The target was a calcium-binding protein from Nostoc, possibly a single domain of it. Its binding site lay toward the N terminus and consisted mainly of short strands and their flanking loops.

Target sequence: MCQLRKSCQLNYKFIEQLYISGTADDDNIVGSNGNDTLSGGYGGNDILTGGNGNDTFAFDDYNEGIARVDDFNATNELIQVSAIGFGGGLSSGTLKATQFTLGTSAITSKERFIYNSATGGLFFDLDGSASGFTQVQFAQLSTGLSLTNNNFVVG

Starting minibinder, 64 residues: VIEIKLFPGSPIRIIFKTKDKDLPVFIRKHDDGSYTIREEGKSKEYVLDTFEELQEKVQELLNQ

Computed backbone of the complex, before any changes:
Amino acid sequence: MCQLRKSCQLNYKFIEQLYISGTADDDNIVGSNGNDTLSGGYGGNDILTGGNGNDTFAFDDYNEGIARVDDFNATNELIQVSAIGFGGGLSSGTLKATQFTLGTSAITSKERFIYNSATGGLFFDLDGSASGFTQVQFAQLSTGLSLTNNNFVVG
Amino acid sequence: VIEIKLFPGSPIRIIFKTKDKDLPVFIRKHDDGSYTIREEGKSKEYVLDTFEELQEKVQELLNQ
């Protein structure tokens, strides 16, 4: 019953999703039970925990330190990367299969994202197997995930 | 009802998304357990003693 409170409301506004973004500091961010989008923000070594739901973990650039994603679920969850921030010829939409590989490093000049299932490390390589760019780890996931290009969305 | 867990530290940015509108705010939890909340783009800051009061303030702001 709503009585005497200035913030009281007869109709609760249902919150369907959260977008949660840290700042420049090291952040520890825990999502809700909904389908959330979590970002560590610029800088810092962040820890992201999506919680229940189908969550999206968003990265604006590969030079923002290493974000640790504690509970990534490869079945239903997404990694969002910025085409502008990452570069490397990324196109909006689902990451192309030619731009993703498993292993310790890129095998072809077209690969841009590398997941090392033994360590859980997620890396970006601006020029793939070419020698002009040293790959950079931007995220730390669990080991042994069945990660594919379909887990990536370019925005 | 907001079911997120907040830790003392720097402010974080949260967008509460509903069917009618989005409410972008900065929320900080302080070491004494209190919270501050400010709408993005506005200067007014609300100081709240409990998580329940924070949840109520979010609902108030969503209904403006």

All structures and outcomes here were computed, and none was measured in an assay. Each variant was made from the best design so far and compared with it, and swaps were carried forward only where stated.

## Variant 1

With I to R at position 12 and E to D at position 56, predicted binding weakened. The swaps lay in the binder's second strand and its helix, respectively. Neither design could be placed reliably on the target, so contacts offered no explanation.

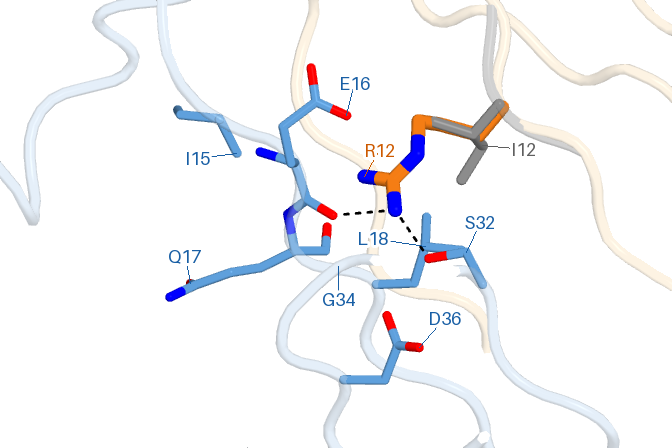
I to R at position 12, with the old binder overlaid on the new pose, the old side chain gray, the new one orange and target residues including I15, L18 and S32 blue. These views use one predicted model apiece and draw its polar contacts as dashes; the text goes by what most predictions agree on, which may be fewer bonds.

## Variant 2

Swapping E to I at position 56 preserved predicted binding. Isoleucine removed a charge from the helix and made no consistent contact with the target.

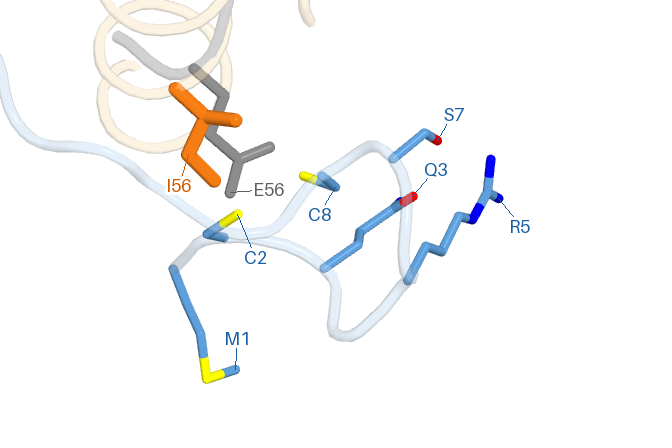
E to I at position 56, with target residues including M1, R5 and C8.

## Variant 3

Here F to L at position 16 and E to D at position 60 lowered predicted binding. Both side chains became smaller, one in the second strand and one in the helix. The binding geometry remained uncertain, leaving the cause unresolved.

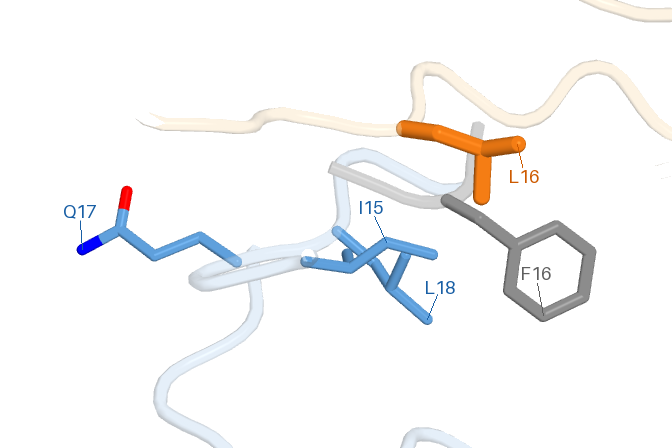
F to L at position 16, with target I15, Q17 and L18.

## Variant 4

With I to L at position 15 and K to F at position 17, modelled binding weakened. These second-strand swaps reshaped a hydrophobic side chain and replaced a charge with a ring, but there was no dependable pose to interpret.

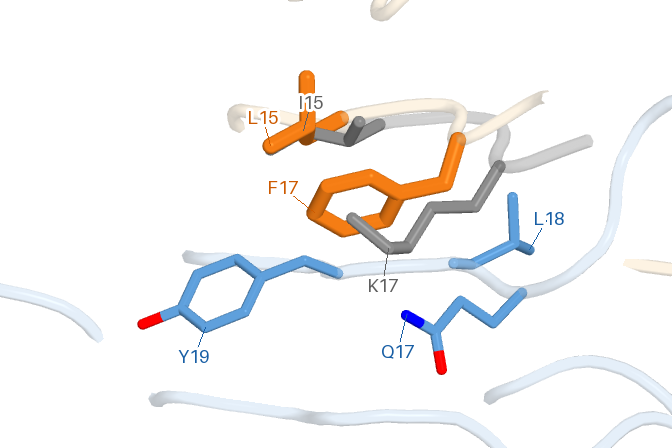
I to L at position 15 and K to F at position 17, with target Q17, L18 and Y19.

## Variant 5

Swapping E to D at position 3 enhanced predicted binding. The binder now took a well-defined pose, in which loop residue D3 rested against target S32 and N33 and hydrogen-bonded to the backbone and side chain of N33. The shorter acid probably placed its carboxylate better for this polar loop. The swap was carried forward.

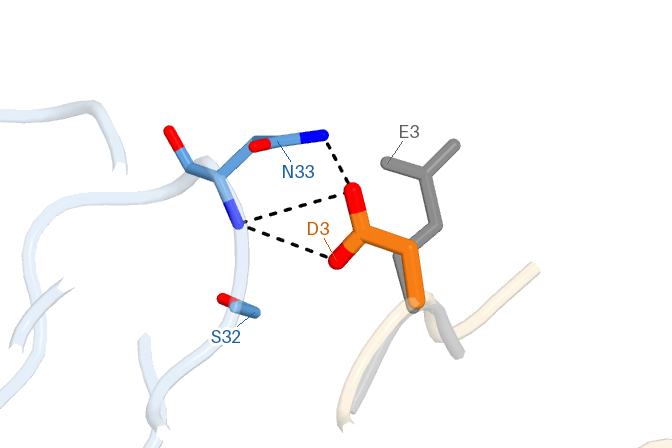
E to D at position 3, with target S32 and N33.

## Variant 6

Here V to Q at position 1 and D to N at position 3 lowered predicted binding. Previously, the binder's N-terminal loop had hydrogen-bonded to target Y12 through the V1 backbone and to target N33 through D3. Afterwards the pose was uncertain, and this variant alone could not separate the swaps.

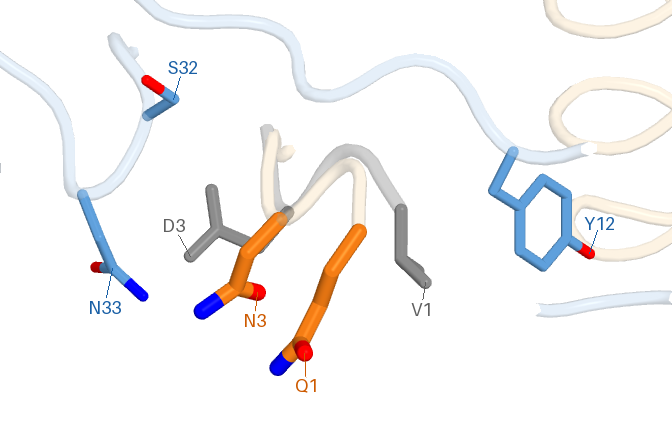
V to Q at position 1 and D to N at position 3, with target Y12, S32 and N33.

## Variant 7

With F to L at position 7, computed binding weakened sharply. F7, in the binder's first strand, had lain against target N28 and V30, whereas the leucine variant had no reliable placement. The broad ring probably covered this strand surface better.

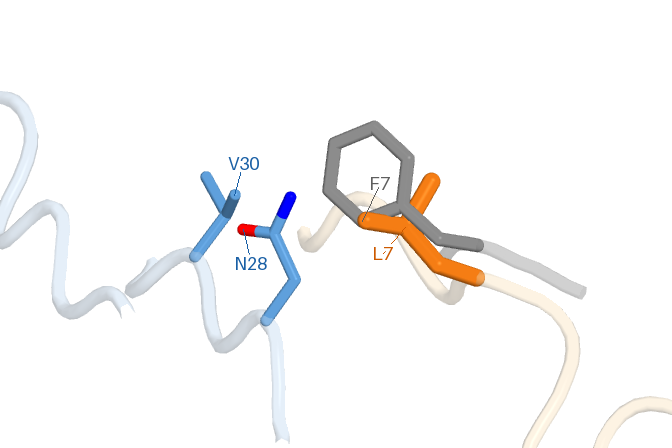
F to L at position 7, with target N28 and V30.

## Variant 8

Swapping I to L at position 12 greatly enhanced predicted binding. In the second strand, isoleucine had only grazed target I20, S21, G22 and D27, but leucine packed against I20 and I29. Branching farther from the backbone apparently suited this hydrophobic patch.

Binder I4 also gained contact with target L18, while binder F26 and the P11 backbone engaged target T23. A hydrogen bond from binder S10 to target D25 was lost. The swap was carried forward.

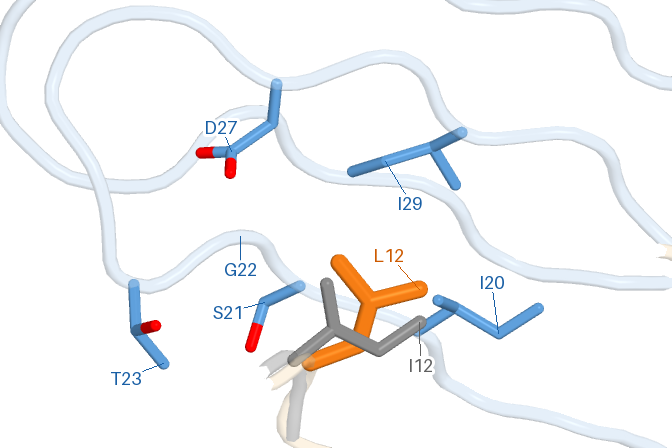
I to L at position 12, with target residues including I20, D27 and I29.

## Variant 9

Here F to I at position 16 lowered modelled binding. Either side chain reached target I15 and L18 from the second strand, but binder I2 lost contact with target I15, as did binder F26 with target T23. Although the S10 hydrogen bond returned, removing the ring may have loosened the wider interface.

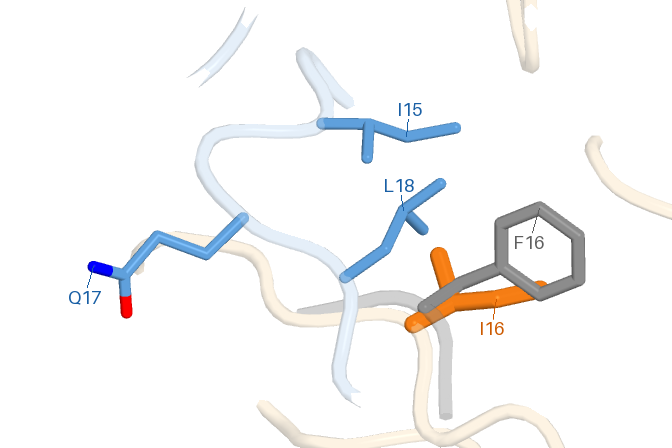
F to I at position 16, with target I15, Q17 and L18.

## Variant 10

With V to Q at position 1, predicted binding held steady. The terminal residue lost its backbone hydrogen bond to target Y12, and binder I4 lost its packing against target L18, at little apparent cost. This pointed to position 3 as the likelier problem in variant 6, although the parent designs differed.

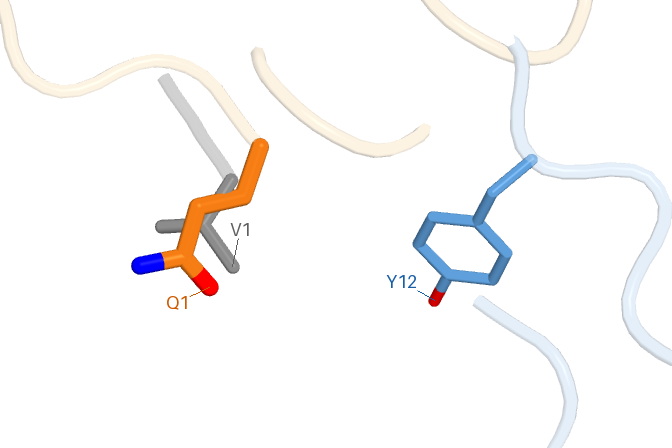
V to Q at position 1, with target Y12.

## Variant 11

Swapping I to L at position 4 preserved computed binding. Isoleucine in this loop had packed against target L18 and S32, while leucine only brushed L18, I20 and V30. The position seemed to tolerate a looser hydrophobic fit.

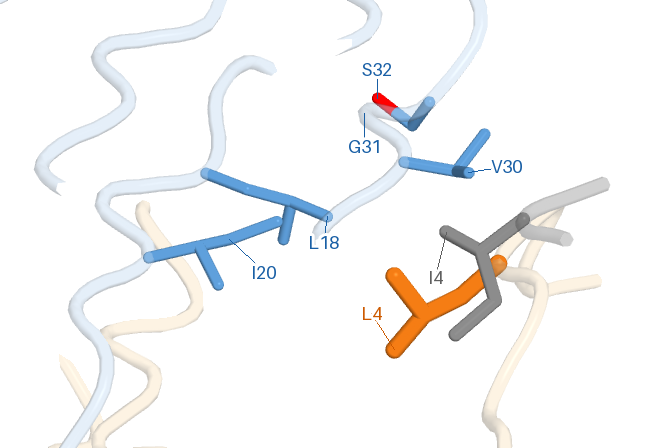
I to L at position 4, with target residues including L18, V30 and S32.

## Variant 12

Here D to N at position 3 and Q to N at position 59 sharply lowered predicted binding. The neutral N3 lost the aspartate's hydrogen bonds to target N33 and only skimmed that loop. In the binder's helix, Q59 had packed against target Y12 and K13 and hydrogen-bonded to the K13 backbone, but the shorter asparagine scarcely reached them. Either loss could have contributed, and regaining the bond from binder S10 to target D25 did not compensate.

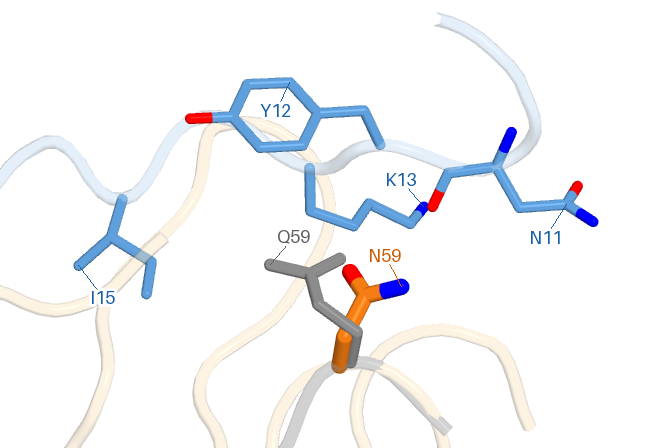
Q to N at position 59, with target N11, Y12, K13 and I15.

## Variant 13

With L to R at position 12, modelled binding weakened greatly. Arginine kept contact with target I29 and formed a salt bridge with D27, but gave up I20. Binder P11 and F26 also lost hold of target T23. The charge pair was apparently a poor substitute for leucine's hydrophobic fit.

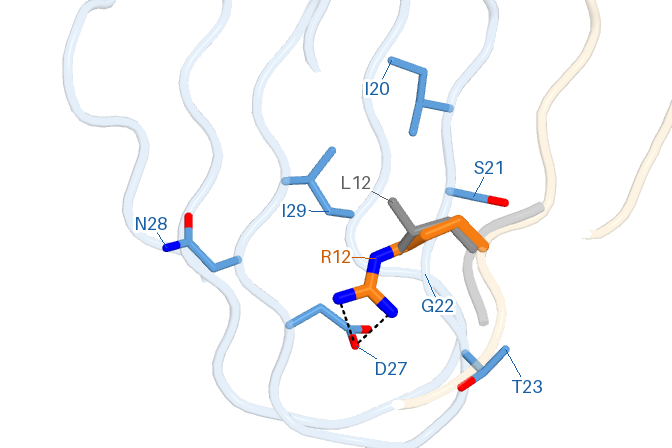
L to R at position 12, with target residues including I20, T23, D27 and I29.

## Variant 14

Swapping I to F at position 2 and I to L at position 4 enhanced predicted binding. In the binder's N-terminal loop, position 2 still packed against target I15, while position 4 kept target L18 and exchanged S32 for G31. Binder D3 lost its packing against target S32 and N33 and its bond to the N33 backbone.

Because the position 4 swap alone had been neutral, the gain probably came from the larger F2 covering target I15, perhaps helped by L4. Both swaps were carried forward.

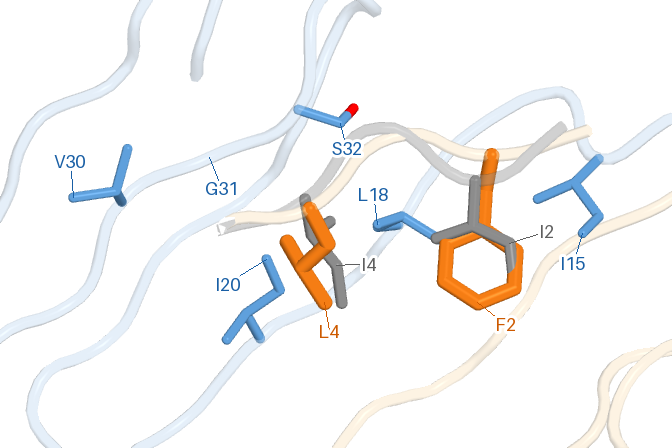
I to F at position 2 and I to L at position 4, with target residues including I15, L18 and G31.

## Variant 15

Here K to P at position 5 kept predicted binding steady. Both residues contacted target V30 from the first strand, suggesting that neither lysine's charge nor its backbone NH was needed there.

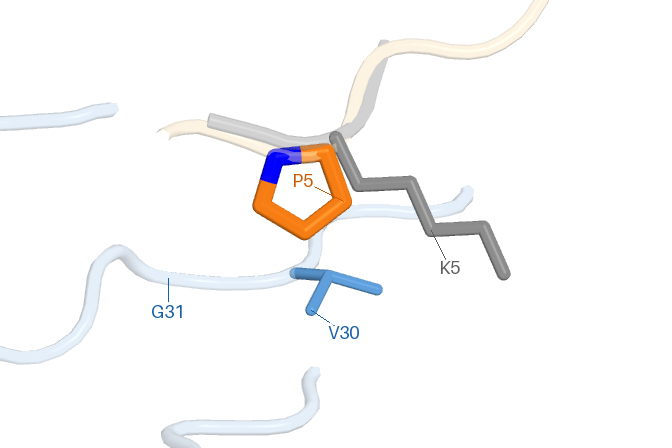
K to P at position 5, with target V30 and G31.

## Variant 16

With Q to V at position 59, computed binding weakened. This helix position lost its packing against target Y12 and K13 and its hydrogen bond to the K13 backbone. Target K13 also lost its salt bridge with binder D20 and its contact with binder L62, and binder N63 no longer bonded to target N11. Glutamine's reach and amide together probably helped seat the helix, consistent with the weak contacts of the shorter asparagine.

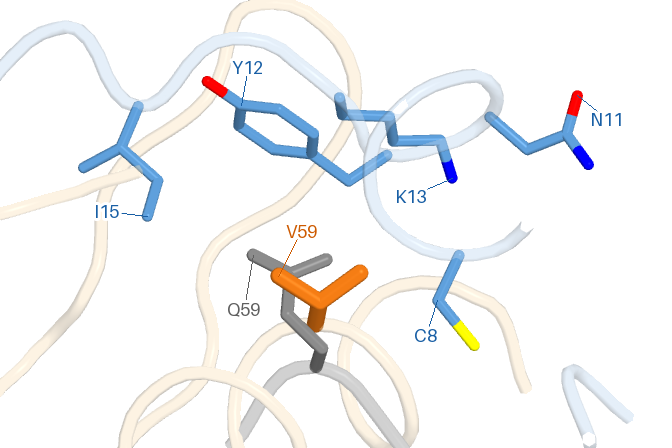
Q to V at position 59, with target residues including N11, Y12 and K13.

## Final design and target preferences

The best design overall was variant 14: VFDLKLFPGSPLRIIFKTKDKDLPVFIRKHDDGSYTIREEGKSKEYVLDTFEELQEKVQELLNQ

It differed from the start by F2, D3, L4 and L12, had a confidently modelled interface and was predicted to bind far better.

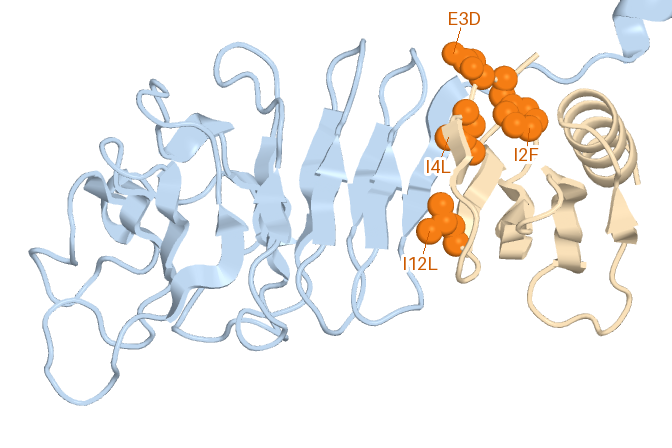
The whole final complex, with the target pale blue, the binder pale orange and side chains that differ from the start as orange spheres.

The predictions favored a binder that paired its second strand with a target strand, through backbone hydrogen bonds from binder R13, I15 and K17 to target S21, Y19, Q17 and E16. Around this pairing, hydrophobic shape mattered. Leucine was strongly favored at position 12, against target I20 and I29. Phenylalanine was favored at position 7 against target N28 and V30, at position 16 against I15 and L18, and probably at position 2 against I15.

At the flanking loops, the predictions favored polar side chains of the appropriate length: glutamine at position 59 for target Y12 and K13, and aspartate at position 3, although its contacts near target N33 had receded in the final design. Positions 1, 4 and 5 tolerated the swaps tried. The predictions argued against replacing the rings at 7 and 16 with smaller aliphatic groups, shortening the side chain at 59, or trading hydrophobic packing at 12 for a salt bridge.